# Substitutions in a minibinder against peptide deformylase

The target was peptide deformylase: MALRNIRKYGDSVLRKKCREVEKIDERLVTLIKDMLETMYDADGVGLAAPQVGILKRLFIVDIGDGPLVFINPEILDTDGKQVDEEGCLSLPGKTEPVMRPNYVKARALNEKGEEFEIEAEELLARAILHEYDHLNGTLFIDRTTKK

The starting binder: NNKEVLTEEQFYFRLKVRAKEKVKKGMEIEEAVRRAARELVRDLRLEDFDLERVIQEAIEKFRNMEKHVFYV

The predicted pose of the binder on its target:
């Protein structure tokens, strides 16, 4: 396992739309392991594949309950709202208040290729939606609404 | 029992996230670490665990952490 370079704001890769993962092979499993190591080393609770230069629909999160891997994620439902300061490993030193749903239901494949659904709230909902945005070239600064 | 096996780094990462959530809701850091540690030990079913030592080490490790934001 090896650390990967986290791409920073201004890199065009962060604005591209990611493609679906077609097969879960040894390369993808290695990528997932490297992304986990990279996320933990950088003290993040989420990381998406485009942040390490890979344009695949894959992200990981760990909000203190162990890692979750989302391959080809779909957002099935959202509800409620929350506003909180949000940061991103690709924009070090920048934080902004961001309004997001406080509930999300998502579906994805895990690293074993098994489909799962998850209902998430508060921090986990924020993390899932933040990482999902990366797969579409959306950054958290696109969603801040100062009044 | 099939207890989750964690490295020390994995344990402190989980502890940090849980404590940080409590601090963001207004709890003092020392109390946040104590509560998060008790919750984590219970949830992982850890036995023969020197909880007070871990709490004191975590308080020192987290004293200067960025407390108001998560890098999601």
């Amino acid at each position: 396992m090896a650390l990967r370079n986290i791409r920073k704001y201004g890199d065009s890769v962060l604005r591209k739309k990611c493609r679906e993962v077609e097969k879960i092979d040894e390369r993808l499993v290695t990528l997932i392991k490297d992304m986990l190591e990279t996320m933990y080393d950088a003290d993040g609770v989420g990381l998406a594949a485009p942040q390490v230069g890979i344009l695949k629909r894959l992200f990981i999160v760990d909000i203190g309950d162990g890692p979750l891997v989302f391959i080809n994620p779909e957002i099935l439902d959202t509800d409620g709202k929350q506003v909180d300061e949000e940061g991103c490993l690709s924009l070090p030193g920048k934080t902004e208040p961001v309004m997001r749903p406080n509930y999300v239901k998502a579906r994805a494949l895990n690293e074993k290729g098994e489909e799962f659904e998850i209902e998430a709230e508060e921090l986990l909902a924020r993390a899932i939606l933040h990482e999902y945005d990366h797969l579409n070239g959306t950054l958290f600064i696109d969603r801040t609404t100062k009044k | 029992n099939n207890k989750e096996v964690l490295t020390e780094e994995q344990f402190y990462f989980r502890l940090k996230v849980r404590a940080k959530e409590k601090v963001k809701k207004g709890m003092e850091i020392e109390e946040a670490v104590r509560r998060a540690a008790r919750e984590l030990v219970r949830d992982l079913r850890l036995e023969d665990f020197d909880l007070e030592r871990v709490i004191q080490e975590a308080i020192e490790k987290f004293r200067n952490m960025e407390k108001h934001v998560f890098y999601v």

All structures and outcomes here were computed rather than measured, with each effect judged by comparing predicted interfaces.

## R to L at position 14

Predicted engagement of the target fell sharply with R to L at position 14. In the starting design, R14 sat on the binder's first helix and lay against target G64. The mutant could not be placed reliably, and that modest contact did not explain so large a loss.

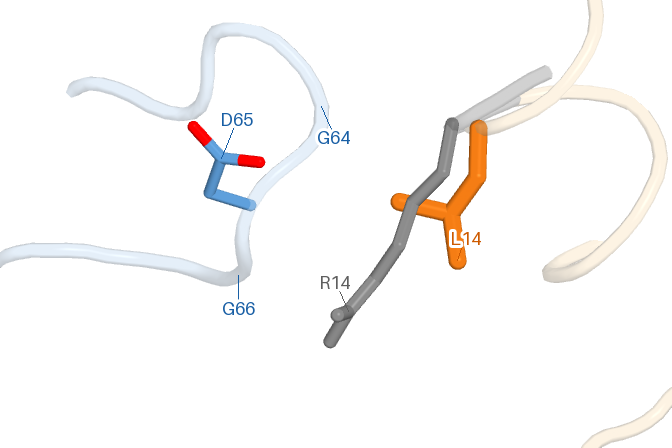
R to L at position 14, with the old side chain gray, the new one orange, and target G64, D65 and G66 blue. Here and below, any dashes link polar atoms that lie close in one sampled model; the description keeps to bonds found in a majority of the models.

## R to Y at position 14, V to R at 69, Y to N at 71

Together, these substitutions made predicted binding much worse. In the binder's C-terminal tail, V69 had rested on target E85, E86 and T95, while Y71 had lain along target G87, C88 and L89. No dependable pose emerged, and the damage could not be assigned to any one change.

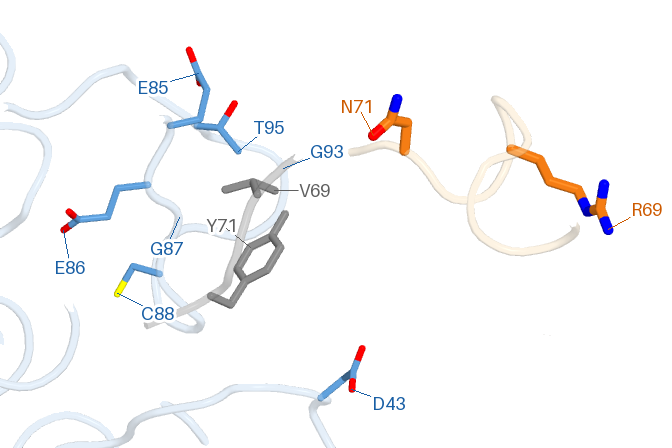
Y to N at position 71 and V to R at 69, overlaid on the earlier pose near target E85, E86, G87 and T95.

## R to Y at position 14

With only R to Y at position 14, modelled binding was weaker than for the running best, still the starting design. The tyrosine kept the contact with target G64, added D62 and G66, and hydrogen-bonded to D62. These gains may not have made up for removing a positive charge beside an acidic target loop.

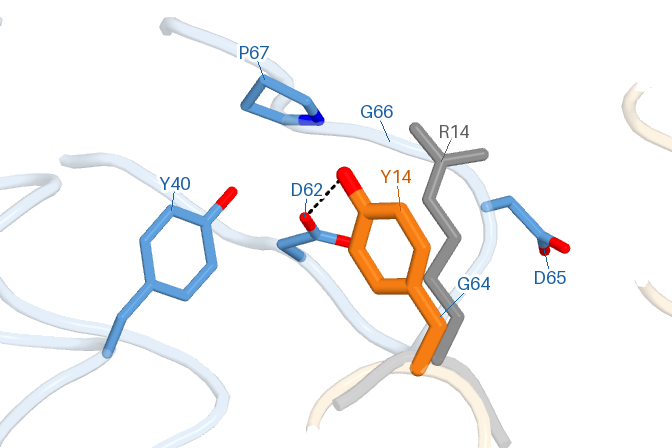
R to Y at position 14, beside target D62, G64, D65 and G66.

## F to M at position 13, K to H at 16

The verdict on this first-helix pair was reduced predicted binding. Binder F13 had covered target Y40, G44, V45 and D62, whereas methionine reached only Y40. Histidine, shorter and mostly neutral, gave up the K16 salt bridge to target D43, although binder K61 formed one instead. Either loss could have mattered.

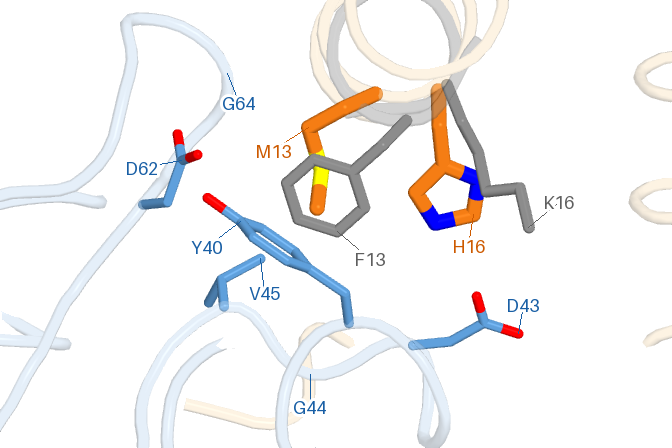
F to M at position 13 and K to H at 16, near target Y40, D43, V45 and D62.

## L to A at position 40, V to F at 72

This mutant was predicted to bind more avidly than the running best. Position 40, on the binder's second helix, had no steady target contact before or after. At the tail's end, F72 kept valine's contacts with target V45, E86, A127 and H130, reached L123 and R126, and supplemented the backbone hydrogen bond to G87 with one to L89. Binder K61 also gained a salt bridge to target D43.

The ring probably filled the pocket more completely, though neither substitution was tested alone. Both were carried forward.

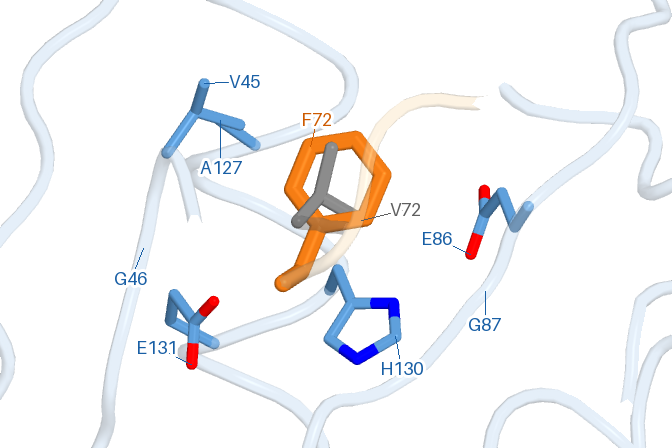
V to F at position 72, among target V45, E86, A127 and H130.

## K to Y at position 61

Modelled engagement strengthened with K to Y at position 61, on the binder's third helix. The salt bridge to target D43 gave way to a hydrogen bond and packing against the same residue, and binder R18 gained a hydrogen bond to the backbone of target I63. A rigid ring may have offered D43 a better surface than flexible lysine. This mutant became the running best.

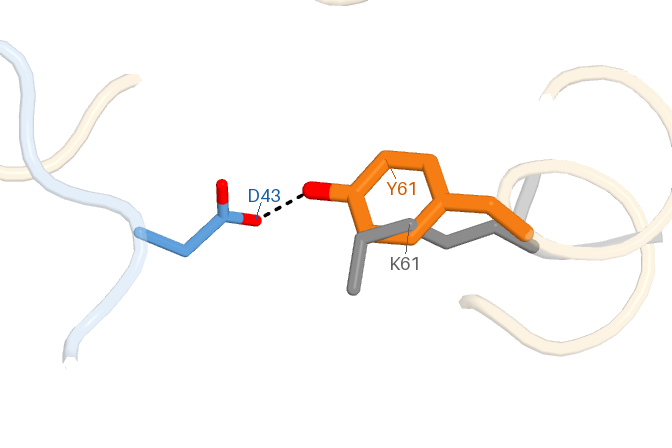
K to Y at position 61, next to target D43.

## F to Y at position 13

F to Y at position 13 worsened predicted binding. The ring still met target Y40, D62 and G64, and the new hydroxyl hydrogen-bonded to the backbone of G44 and D62. Stripping water from that hydroxyl perhaps cost more than the bonds returned.

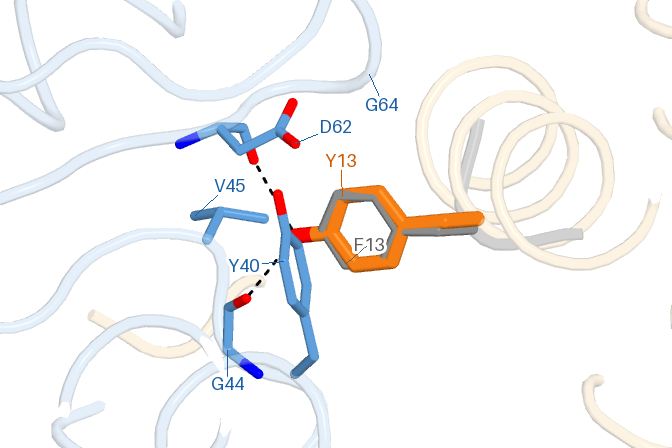
F to Y at position 13, with target Y40, G44, D62 and G64.

## F to L at position 70, Y to R at 71, F to Y at 72

With these tail substitutions in place, computed binding was far poorer than for the running best. Packing partners were unchanged, but position 72 lost its backbone hydrogen bond to target L89 and gained one to H130. Elsewhere, binder E21 came close to the like-charged target D84, and binder R18 lost its bond to target I63. The original rings may have fitted more snugly, but the contacts singled out no culprit.

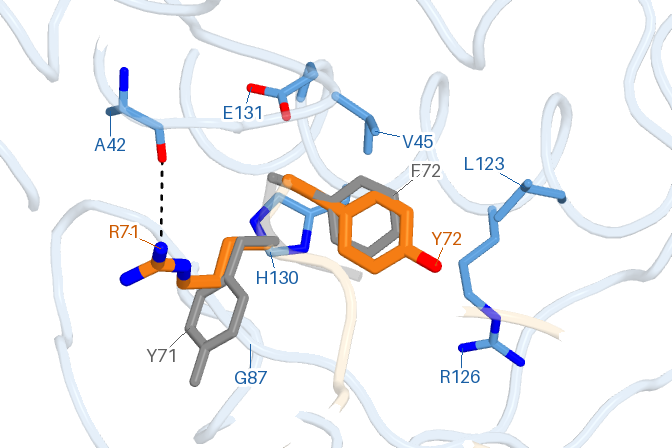
F to Y at position 72 and Y to R at 71, near target V45, G87, L123 and H130.

## F to Y at position 13, R to L at 18

The verdict here was a large drop in predicted binding. Y13 made the same contacts as it had alone, while L18 lost arginine's salt bridge to target D65 and its hydrogen bond to the I63 backbone. Since tyrosine alone had done less harm, the extra loss probably came from removing R18 from this acidic loop.

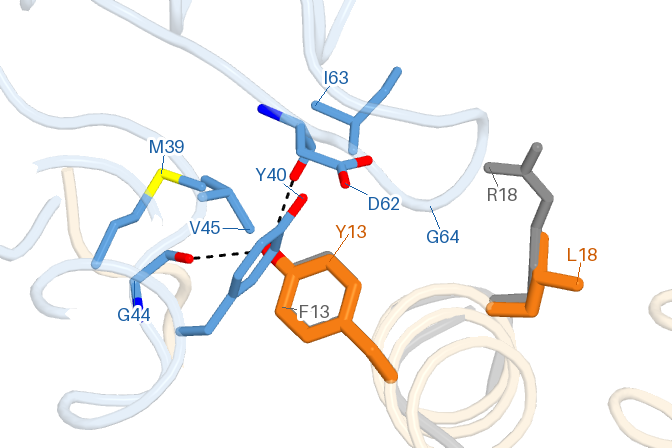
F to Y at position 13 and R to L at 18, near target Y40, D62, I63 and G64.

## V to N at position 69, Y to Q at 71, F to G at 72

This mutant was expected to bind far less avidly than the running best, and its position on the target was uncertain. Glycine removed the ring that had sat among target V45, L123, A127 and H130, and polar amides replaced the packing side chains at binder positions 69 and 71. The tail presumably had too little nonpolar surface left to anchor it.

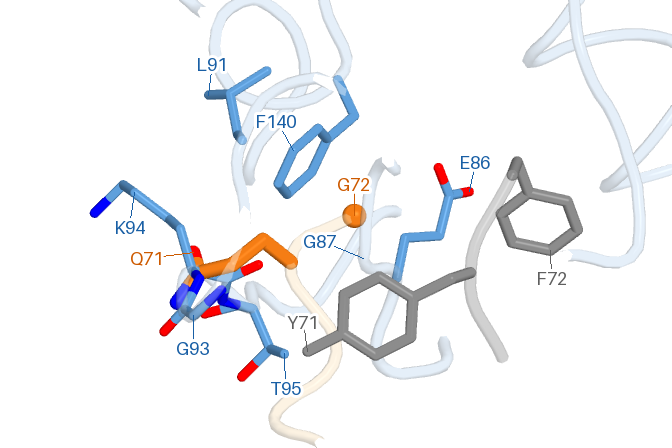
F to G at position 72 and Y to Q at 71, overlaid on the earlier pose near target E86, G87 and T95.

## R to G at position 14, F to I at 70

Predicted engagement waned steeply with this pair. In the running best, R14 had hydrogen-bonded to the backbone of target G64 and formed a salt bridge with D65, but glycine only grazed G64. Binder I70 kept target V45 and the backbone bond to G87 but fell short of L123, and nearby tail contacts with target E85 and T95 loosened. Glycine may also have destabilized the helix, though the effects were not separated.

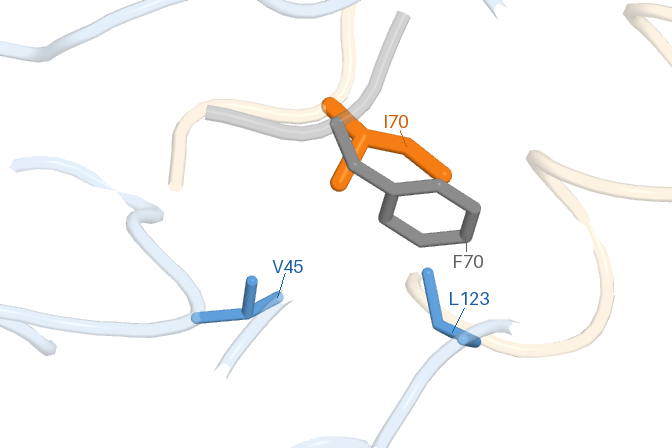
F to I at position 70, with target V45 and L123.

## L to Y at position 44

L to Y at position 44 left predicted binding about the same. Leucine, in a binder loop, had made no lasting target contact, and tyrosine just brushed target G64 and D65. Binder V17 gained packing on target V45 while binder R14 lost its polar contacts, so gains and losses may have cancelled. The substitution was not kept.

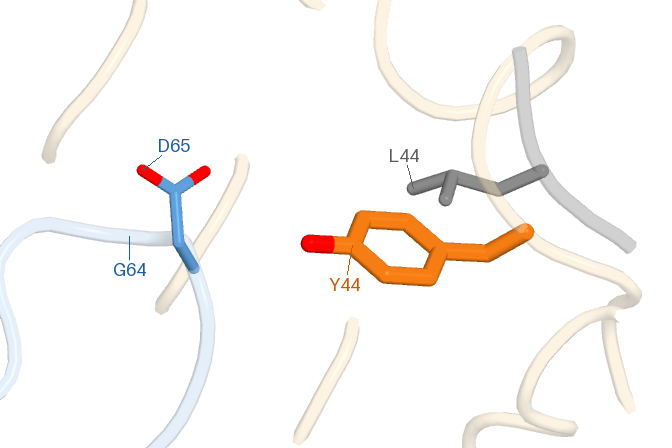
L to Y at position 44, beside target G64 and D65.

## R to F at position 14, V to A at 69, F to Y at 72

With these substitutions, the target was predicted to be engaged less well than by the running best. F14 still lay on target G64 but could not replace arginine's hydrogen bond or salt bridge. The smaller A69 kept target T95 and lost E85 and E86. Y72 preserved phenylalanine's contacts, which pointed toward the other substitutions without clearing it.

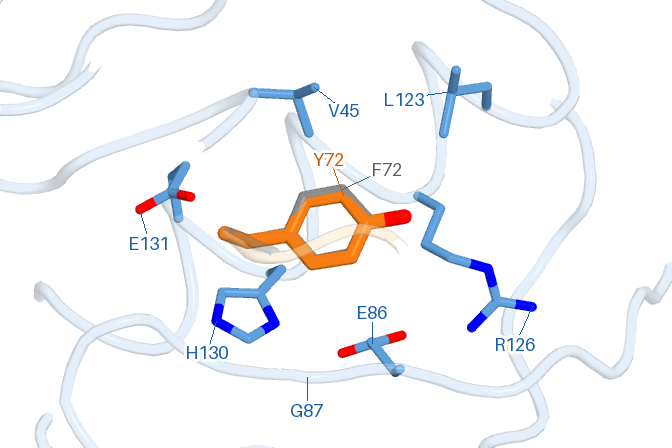
F to Y at position 72, among target V45, E86, L123, R126 and H130.

## F to Y at position 13, A to L at 40, V to I at 41

The verdict on this combination was weaker modelled binding. Y13 again bonded to the backbone of target G44 and D62, the restored L40 skimmed target G64, and position 41 stayed out of the interface. Binder R14 lost its polar contacts, and binder E21 approached the like-charged target E122. The result resembled that of Y13 alone, suggesting that the second-helix changes offered no rescue.

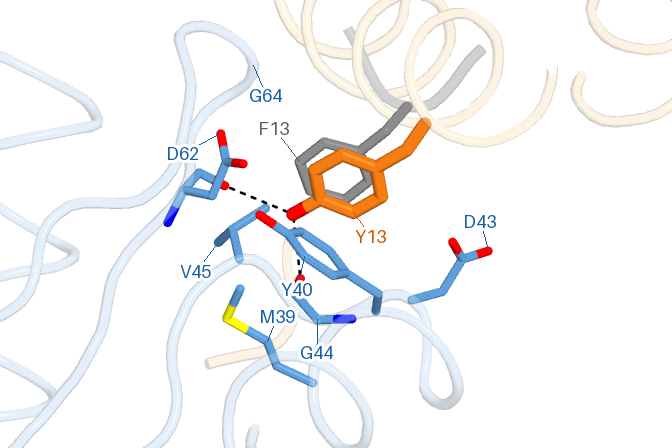
F to Y at position 13, near target Y40, G44, V45 and D62.

## F to G at position 13

The computed change in binding for F to G at position 13 was a large decrease. Packing against target Y40, D62 and G64 vanished, and binder R14 and R18 lost their respective links to target D65 and I63. The ring thus seemed both to supply contact surface and to seat the helix for its neighbors.

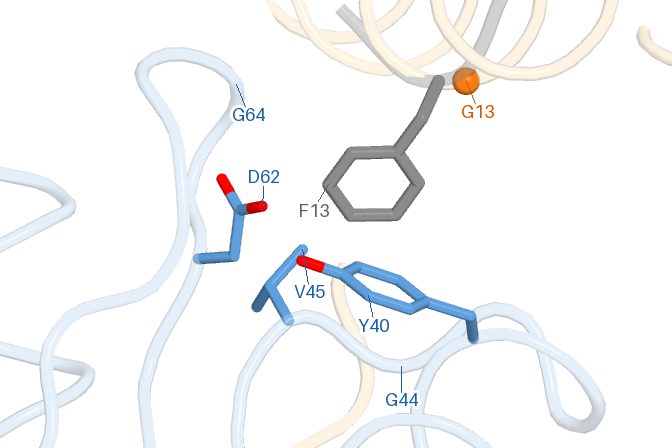
F to G at position 13, with target Y40, D62 and G64.

## E to Y at position 21, A to L at 40, L to Y at 44

This mutant was predicted to bind more tightly than the running best, and all three substitutions were kept. On the first helix, Y21 retained the contact with target L123 and added a hydrogen bond to E122. Binder Y44 now bonded to the backbone of target D65, while L40 only grazed target G64. Binder R18 gained a hydrogen bond to the G64 backbone as R14 lost its polar contacts.

Removing a negative charge near target D84 and E122 plausibly helped, and Y44 alone had been neutral, but Y21 was never tested separately.

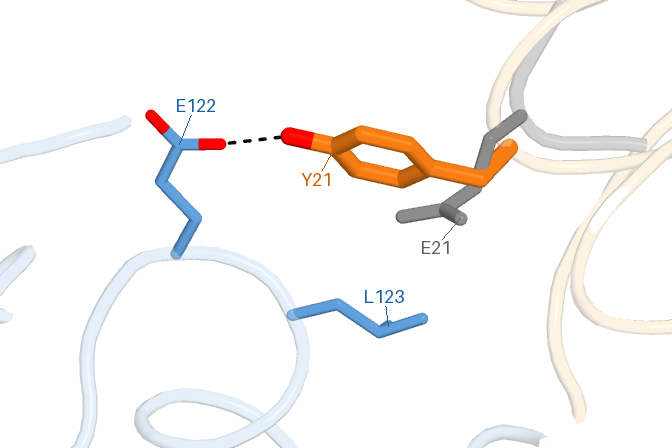
E to Y at position 21, beside target E122 and L123.

## What the predictions favored

That last mutant was the best overall, with a confidently modelled interface and far better predicted binding than the start. It carried Y21, Y44, Y61 and F72, with position 40 back to leucine.

The final sequence: NNKEVLTEEQFYFRLKVRAKYKVKKGMEIEEAVRRAARELVRDYRLEDFDLERVIQEAIEYFRNMEKHVFYF

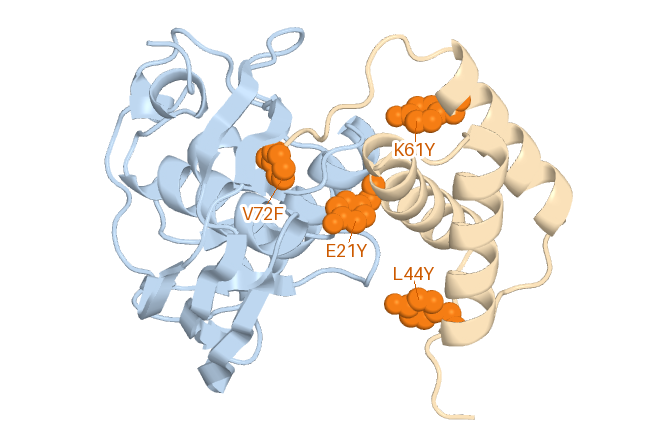
The whole final complex, with the target pale blue, the binder pale orange, and side chains that differ from the start as orange spheres.

The predictions favored a binder tail that paired its backbone with target V45, G87 and L89 and presented valine at 69 followed by aromatic F70, Y71 and F72. On the first helix, they favored phenylalanine at 13 against target Y40, arginines at 14 and 18 beside the acidic target loop from D62 to D65, and lysines at 16 and 24 facing target D43 and D84, although 24 was never varied. Tyrosines at 21 and 44 were supported only in combination. Y61 helped alone, though its contact with target D43 was absent from the final model.

The changes to avoid were shrinking or hydroxylating F13, replacing either arginine, and making the tail smaller or more polar, the last seen only in combined mutants. Added hydrogen bonds were no guarantee of better predicted binding.